The target is the sulfur carrier subunit of molybdopterin synthase from Bacillus, a small protein that supplies sulfur for making the molybdenum cofactor.

Target sequence: MTVTVKFFAFLEEKLGFDSDTLDISHVKTVKQLKEEIQQRYPAVSNDIPYCMIAVDMEFKSDEEQLAAEKEIAVIPPVSGG

The site combines a largely nonpolar patch of strands with neighbouring loops and the C-terminal tail. The design that faces it is a 68-residue minibinder.

Starting binder sequence: GPPILYPLTEEQKKLMKETLKKVREARAKGNPTREELKKIVEDVMKKGPDDLASRQVADIMKDIVLSQ

A model of the two together, with the target as the first chain:
Amino acid sequence: MTVTVKFFAFLEEKLGFDSDTLDISHVKTVKQLKEEIQQRYPAVSNDIPYCMIAVDMEFKSDEEQLAAEKEIAVIPPVSGG
Amino acid sequence: GPPILYPLTEEQKKLMKETLKKVREARAKGNPTREELKKIVEDVMKKGPDDLASRQVADIMKDIVLSQ
Repeated sequence: MTVTVKFFAFLEEKLGFDSDTLDISHVKTVKQLKEEIQQRYPAVSNDIPYCMIAVDMEFKSDEEQLAAEKEIAVIPPVSGG
Repeated sequence: GPPILYPLTEEQKKLMKETLKKVREARAKGNPTREELKKIVEDVMKKGPDDLASRQVADIMKDIVLSQ
């Protein structure tokens, strides 16, 4: 089971792409999703704990459960300057 | 120099959640244009402070809602 993961703002620049597909067959919660993203995308691994996750245009907390076949948006912290 | 990154404030998170809720509502009722989606983002995000971080959040939210 795979989903589309989209990366915004500085995450896209660090990665060199703005979307990918990710196998989440073993992922049950948003926290586990973040862990999978950290393992798959090491260039942004240290940024992920500070990111918000939206699933099909709805922000989810780390403790919330995921349903299959979702589009995931990864939203980083913002610049103050 | 590289930008300083700040955690999203609770007010920013609240407005972001409200923005996506309104976008989902608009899509449930019809097929909003790109300009209608941008207006939803701007109308909700302007309820918060008018500072550089909030403008950045608004720009990110436009990218998110237009990416679908």

The binder's opening loop runs along the target's tail at Val78, Ser79 and Gly80. Its first helix covers target Met52, Met57 and Phe59, while its third reaches from the tail to target Phe8 and Ile75.

All structures and binding outcomes here are computed, not measured. Each round makes one or two swaps in the parent sequence, the best binder so far.

## Round 1: Position 67

Problem: Is the Ser67 to Trp variant predicted to be a stronger binder than the parent sequence?

Solution: No, it is predicted to be equivalent, so Ser67 stays. Tryptophan keeps contact with target Phe8 and spreads over Lys6, Glu71, Ile72 and Ala73. Losses may offset this: the backbone hydrogen bond to target Lys6 disappears, and binder Val65 and Gln68 leave target Met57.

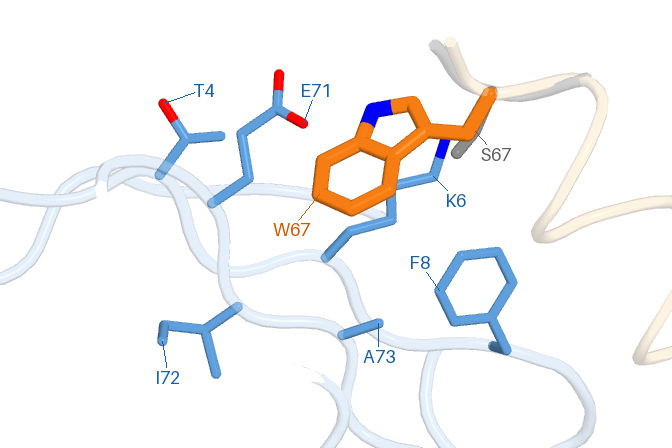
Ser67 to Trp, with the old side chain gray, the new one orange, and target residues including Lys6, Phe8 and Glu71 blue. In every panel, a dashed line is a polar contact in that particular model; the description keeps to bonds found in a majority of the models.

## Round 2: Position 16

Problem: Does Met16 to Trp compromise predicted recognition of the target?

Solution: Yes, modelled recognition is compromised, and Met16 stays. This first-helix methionine lies against target Met52 and Phe59. Tryptophan trades Met52 for Ile75, and binder Leu8 and Lys13 replace Lys17 and Leu20 against target Phe59. The rigid ring probably disturbs its neighbours' fit.

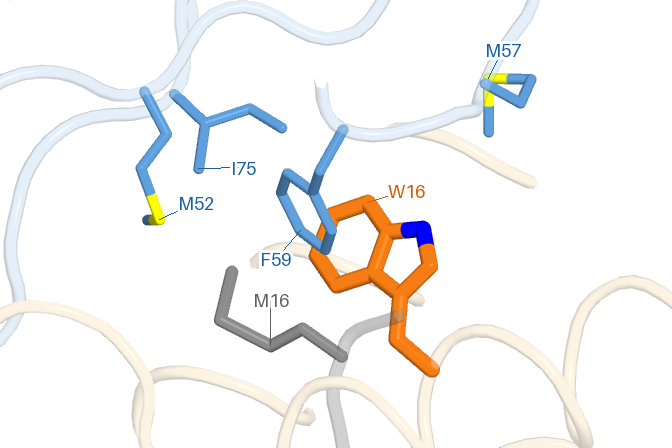
Met16 to Trp beside target Met52, Phe59 and Ile75.

## Round 3: Position 67

Problem: Does Ser67 to Arg improve predicted binding?

Solution: No, the prediction is roughly neutral, and the swap is dropped. Arginine retains the serine's contacts, hydrogen-bonds to the target's Phe7 backbone and forms salt bridges with its Glu12 and Asp18. However, binder Asp63 now sits near target Glu12, and their repulsion may cancel the benefit.

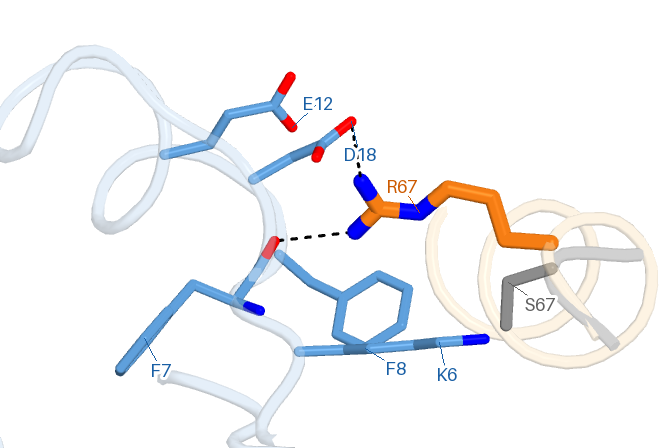
Ser67 to Arg with target Phe7, Glu12 and Asp18.

## Round 4: Position 13

Problem: Does Lys13 to Leu make the modelled association less stable?

Solution: Yes, it is predicted to be less stable, so Lys13 stays. Both side chains reach from the first helix to target Met52, and the contacts do not explain the decline.

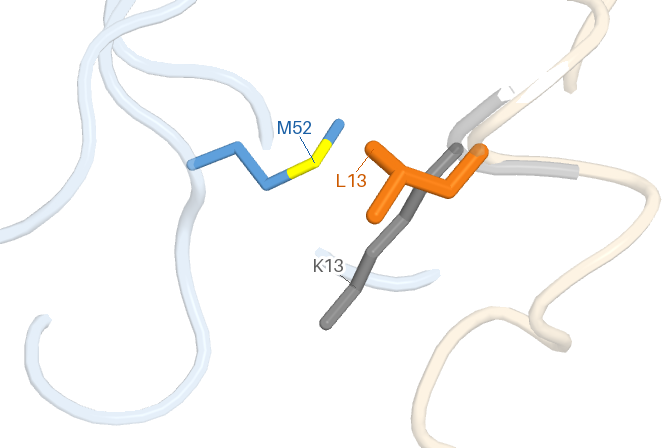
Lys13 to Leu next to target Met52.

## Round 5: Positions 5 and 67

Problem: True or false: Leu5 to Met with Ser67 to Gly changes predicted binding very little.

Solution: True, and the parent sequence stands. In the opening loop, methionine keeps target Phe10 and Ser79 and adds Pro77 and Val78. Glycine makes no lasting contact, and binder Val65 and Gln68 lose target Met57. The effects may balance, or both may be small.

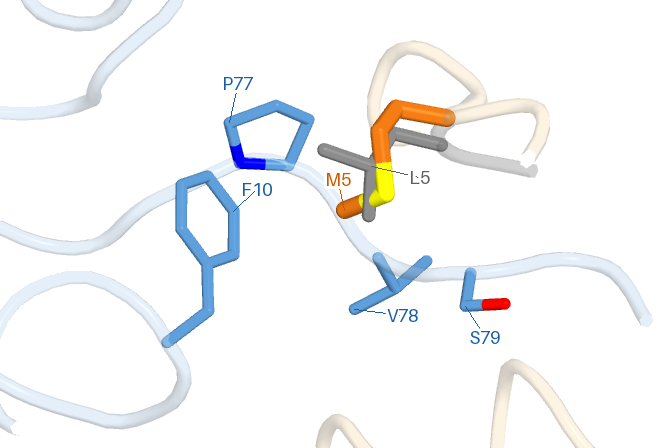
Leu5 to Met among target Phe10, Pro77, Val78 and Ser79.

## Round 6: Positions 56 and 65

Problem: Is the variant with Gln56 to Phe and Val65 to Met expected to bind more strongly than the parent sequence?

Solution: No, it is predicted to be far weaker, and both swaps are discarded. In the parent's third helix, Gln56 touches target Val78 and hydrogen-bonds to the Ser79 backbone, while Val65 meets target Met57. The variant cannot be placed reliably. Phenylalanine's side chain cannot form that bond, a plausible cause, but neither swap is tested alone.

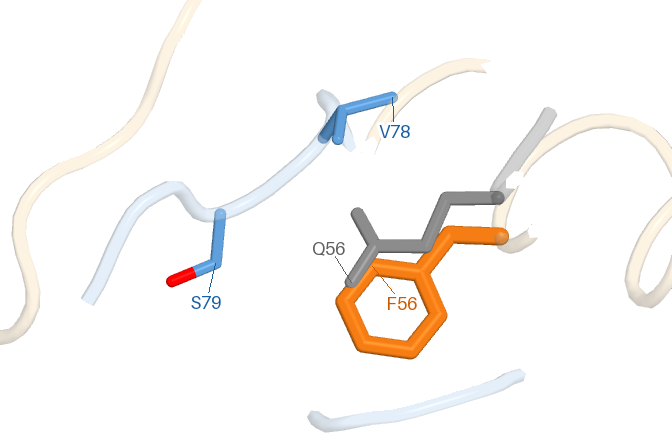
Gln56 to Phe with target Val78 and Ser79.

## Round 7: Positions 6 and 67

Problem: Do Tyr6 to Ser and Ser67 to Arg compromise predicted recognition?

Solution: No, modelled recognition is essentially unaffected, and neither is adopted. Serine gives up the ring's contacts with target Ser79 and Gly80 but keeps the backbone hydrogen bond to Val78, suggesting that the main chain matters most here. Arginine repeats its salt bridges, with binder Asp63 again near target Glu12.

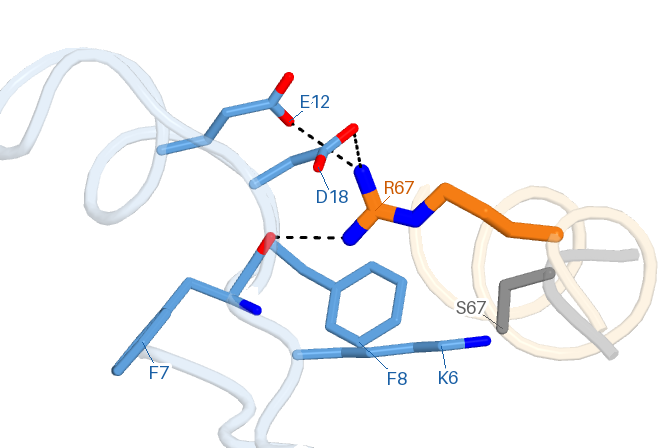
Ser67 to Arg near target Lys6, Glu12 and Asp18.

## Round 8: Positions 53 and 64

Problem: Do Ala53 to Val and Ile64 to Glu improve predicted binding?

Solution: No, they make computed binding worse and are dropped. Valine firms up a marginal contact with target Val78. Glutamate remains against target Phe8 and Ile75, exchanging Met57 for Ala73. A charge on this nonpolar patch is the likelier cost, though the two third-helix swaps are not separated.

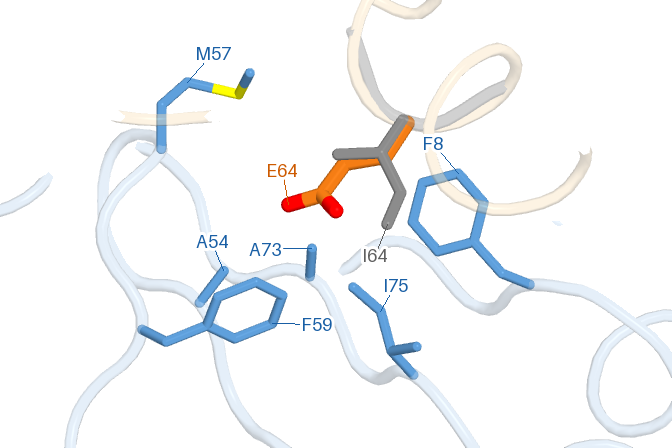
Ile64 to Glu with target Phe8, Met57, Ala73 and Ile75.

## Round 9: Position 20

Problem: Does Leu20 to Pro make the modelled association less stable?

Solution: Yes, predicted stability falls, so Leu20 stays. Proline still touches target Met57 and Phe59, and binder Gln56 gains a hydrogen bond to target Ser79. But binder Arg24 loses target Met57 and Glu58, including its bond to the Met57 backbone. Proline probably distorts the first helix, displacing the arginine one turn away.

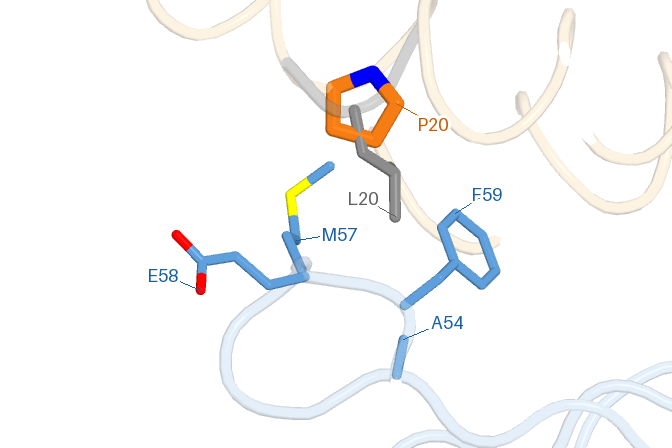
Leu20 to Pro beside target Met57, Glu58 and Phe59.

## Round 10: Positions 17 and 56

Problem: True or false: Lys17 to Leu with Gln56 to Val changes predicted binding very little.

Solution: False; predicted binding deteriorates sharply, and neither is kept. In the parent, Lys17 rests on target Phe59 and Gln56 holds the target's tail, but the variant yields no dependable complex. As in round 6, position 56 loses its polar group, which casts suspicion on that swap without isolating it.

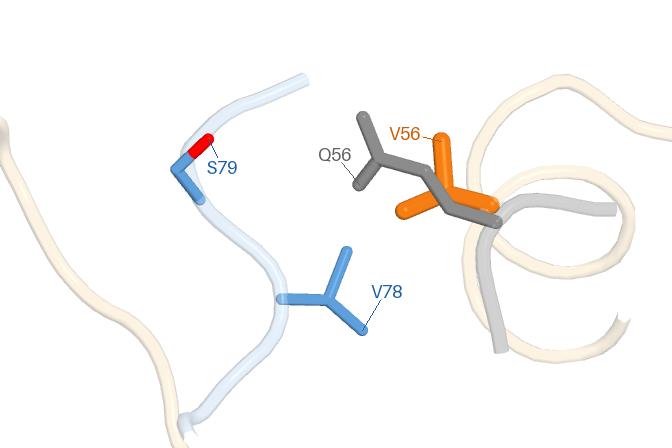
Gln56 to Val with target Val78 and Ser79.

## Round 11: Positions 13 and 20

Problem: Is the variant with Lys13 to Arg and Leu20 to Arg a stronger predicted binder than the parent sequence?

Solution: No, it is computed to be much weaker and is set aside. Its position on the target is uncertain, so new contacts are unknown. The first swap preserves the charge beside target Met52. The second puts a charge where leucine covers target Met57 and Phe59, plausibly the greater disruption, although either could contribute.

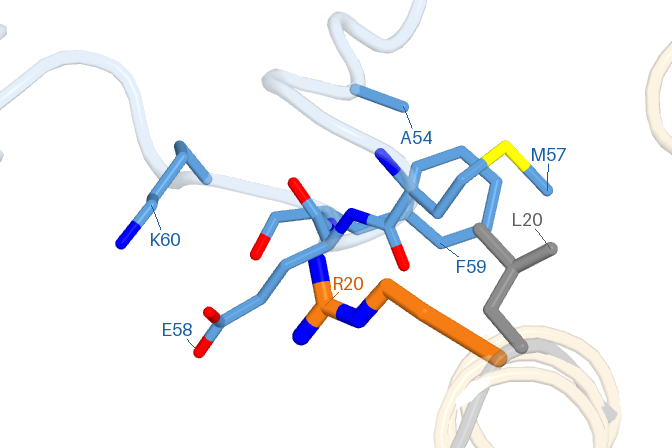
Leu20 to Arg, overlaid on the earlier design's pose, with target Met57, Glu58 and Phe59.

## Round 12: Positions 52 and 68

Problem: Do Leu52 to Arg and Gln68 to Ser compromise predicted recognition?

Solution: No, modelled recognition improves, and both enter the parent sequence. Third-helix position 52 only grazes target Gly80 and Gly81, before and after. At the binder's end, serine largely gives up glutamine's contact with target Met57 and loses its hydrogen bond to Glu71. Binder Gln56 gains a hydrogen bond to target Ser79, but the contacts offer no clear explanation.

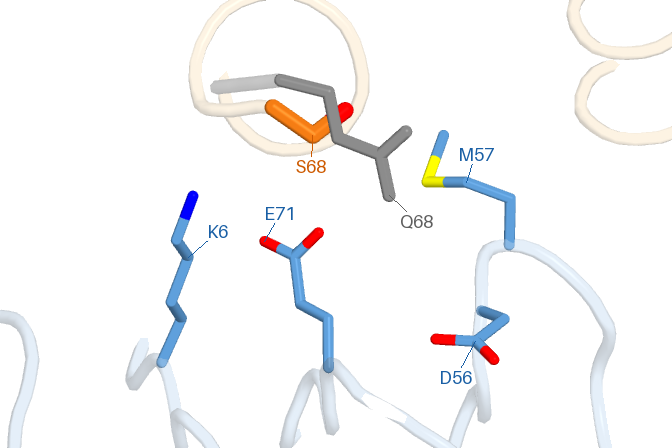
Gln68 to Ser near target Lys6, Met57 and Glu71.

## Round 13: Positions 13 and 17

Problem: Do Lys13 to Asn and Lys17 to Glu improve predicted binding?

Solution: No, computed binding is far worse, so both lysines stay. Asparagine scarcely reaches target Met52, glutamate still meets target Phe59, and binder Arg24 loses target Glu58. Shorter reach and a less positive helix near that acidic residue may both contribute.

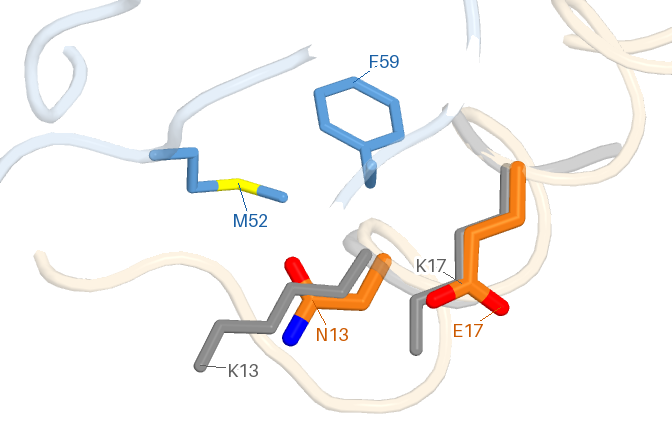
Lys13 to Asn and Lys17 to Glu with target Met52 and Phe59.

## Round 14: Position 6

Problem: Does Tyr6 to Leu make the modelled association less stable?

Solution: No, predicted stability is about the same, and Tyr6 stays. Leucine loses target Ser79 but keeps Gly80 and the backbone hydrogen bond to Val78, while binder Val65 leaves target Met57. The aromatic ring again seems dispensable.

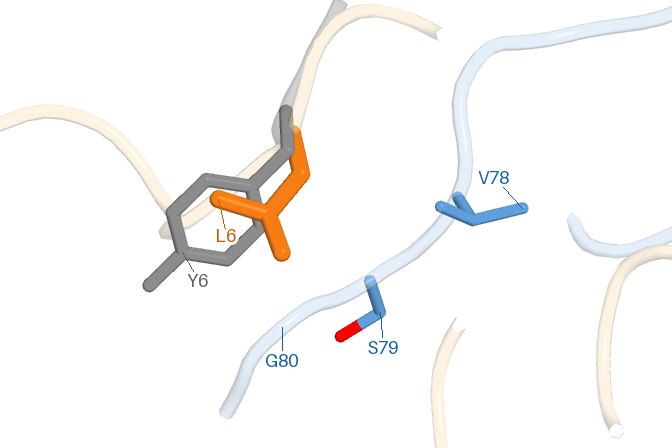
Tyr6 to Leu along target Val78, Ser79 and Gly80.

## Round 15: Positions 6 and 67

Problem: True or false: Tyr6 to Gly with Ser67 to His changes predicted binding very little.

Solution: False; predicted binding deteriorates, and both are dropped. Glycine loses the backbone bond to target Val78 and merely brushes the tail. Histidine keeps the bond to target Lys6 but loses Phe8, while binder Arg52 gains target Gly81. Since serine and leucine preserve the Val78 bond, glycine's flexibility is a likely, though unisolated, cause.

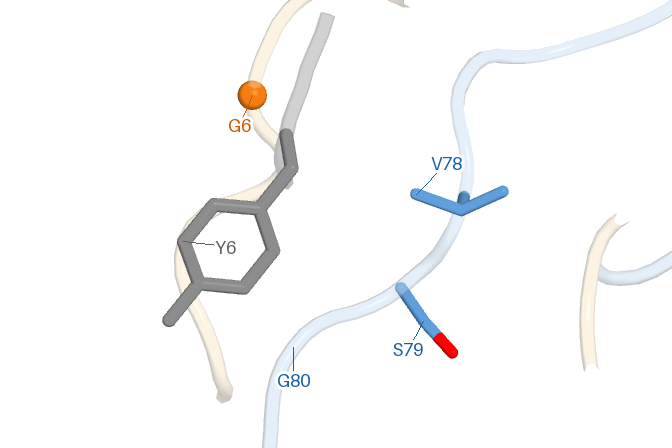
Tyr6 to Gly along target Val78, Ser79 and Gly80.

## Round 16: Position 64

Problem: Is the Ile64 to Val variant predicted to bind more strongly than the parent sequence?

Solution: Yes, it is modelled as stronger, and Val64 is carried forward. The smaller side chain touches the same target residues, Phe8, Met57 and Ile75. Binder Leu8 gains target Pro77 and binder Val65 loses target Met57, hinting at a subtle resettling without clearly explaining the gain.

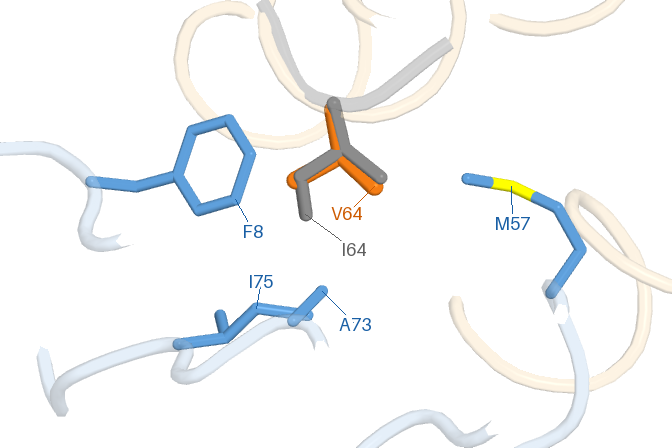
Ile64 to Val with target Phe8, Met57 and Ile75.

## Round 17: Positions 5 and 64

Problem: Do Leu5 to Arg and Val64 to Phe compromise predicted recognition?

Solution: No, computed recognition improves, and both join the parent sequence. Arginine keeps target Phe10 but loses Ser79. Phenylalanine adds target Ala54 and Ala73 to valine's contacts. Binder Met16 and Ile60 gain target Ile75 and binder Leu20 gains target Glu58, while binder Asp63 and Ser67 leave target Phe8. Fuller coverage of the nonpolar patch may explain the result, but the credit belongs to the pair.

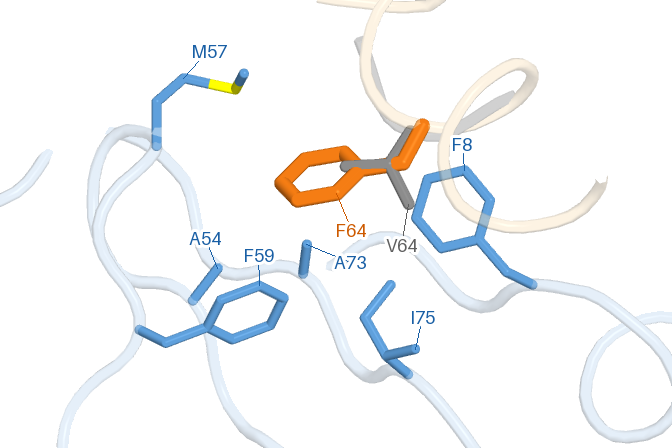
Val64 to Phe among target Phe8, Ala54, Met57, Ala73 and Ile75.

## Round 18: Position 56

Problem: Does Gln56 to Glu improve predicted binding?

Solution: No, it is roughly neutral in the model, so Gln56 stays. Glutamate keeps glutamine's contacts and adds hydrogen bonds to target Ser79 and the Gly80 backbone. Perhaps offsetting this, binder Ile4 loses its backbone bond to target Gly80, and binder Leu8 and Val57 lose target Pro77 and Val78, respectively.

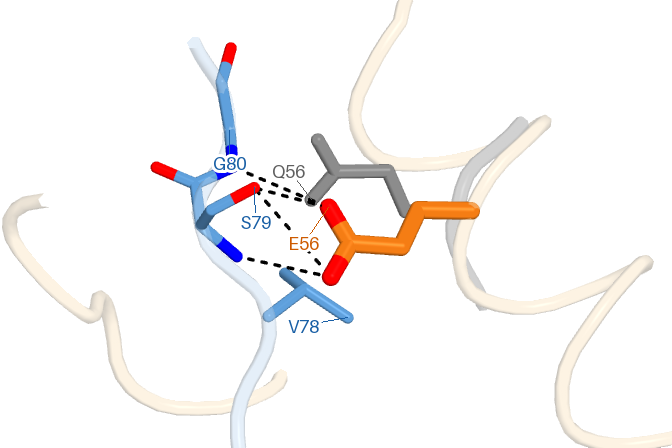
Gln56 to Glu with target Val78, Ser79 and Gly80.

## Round 19: Positions 17 and 57

Problem: Do Lys17 to Phe and Val57 to Ile make the modelled association less stable?

Solution: Yes, it is predicted to be less stable, and neither is kept. Binder position 17 still touches target Phe59, and third-helix position 57 still touches target Val78. Binder Leu20 loses target Glu58, but the contacts otherwise explain little.

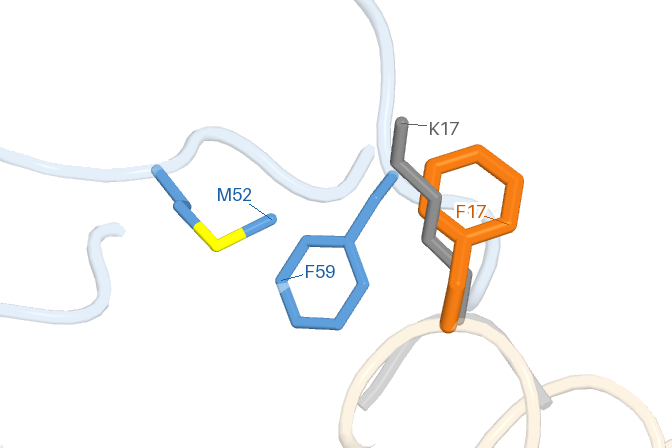
Lys17 to Phe beside target Met52 and Phe59.

## What this target wants

The best design comes from round 17 and is predicted to bind far better than the start, with a confidently modelled interface. It carries Leu5 to Arg, Leu52 to Arg, Ile64 to Phe (by way of Val) and Gln68 to Ser.

Final binder sequence: GPPIRYPLTEEQKKLMKETLKKVREARAKGNPTREELKKIVEDVMKKGPDDRASRQVADIMKDFVLSS

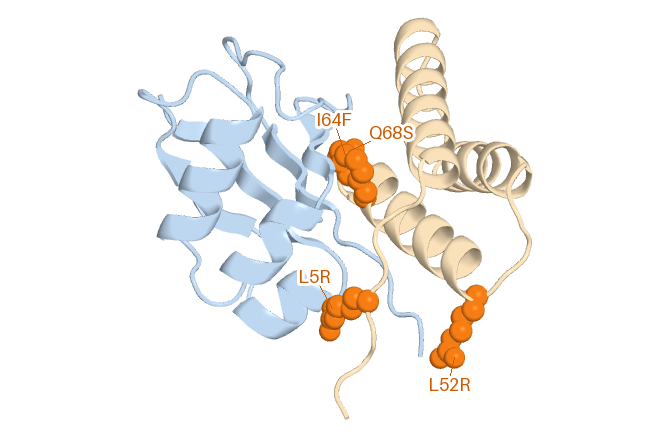
The final complex, with the target pale blue, the binder pale orange and side chains that differ from the start as orange spheres.

The predictions favor a nonpolar side chain at binder position 64, facing target Phe8, Met57 and Ile75. Size alone is no guide: valine beats isoleucine, yet phenylalanine, paired with Arg5, does better still. Over target Met52, Met57 and Phe59, they favor keeping the binder's flexible Met16 and nonpolar Leu20, flanked by the long, positive Lys13, Lys17 and Arg24.

Along the target's tail, they favor backbone hydrogen bonding from the opening loop, especially position 6, and a hydrogen-bonding glutamine or glutamate at binder position 56. Position 67 tolerates varied side chains, but extra contacts there bring no predicted gain.

The predictions argue against leucine at binder position 13, tryptophan at 16 and proline at 20. On the less certain evidence of paired swaps, they also discourage glycine at 6, replacing Lys17, arginine at 20, nonpolar residues at 56 and glutamate at 64.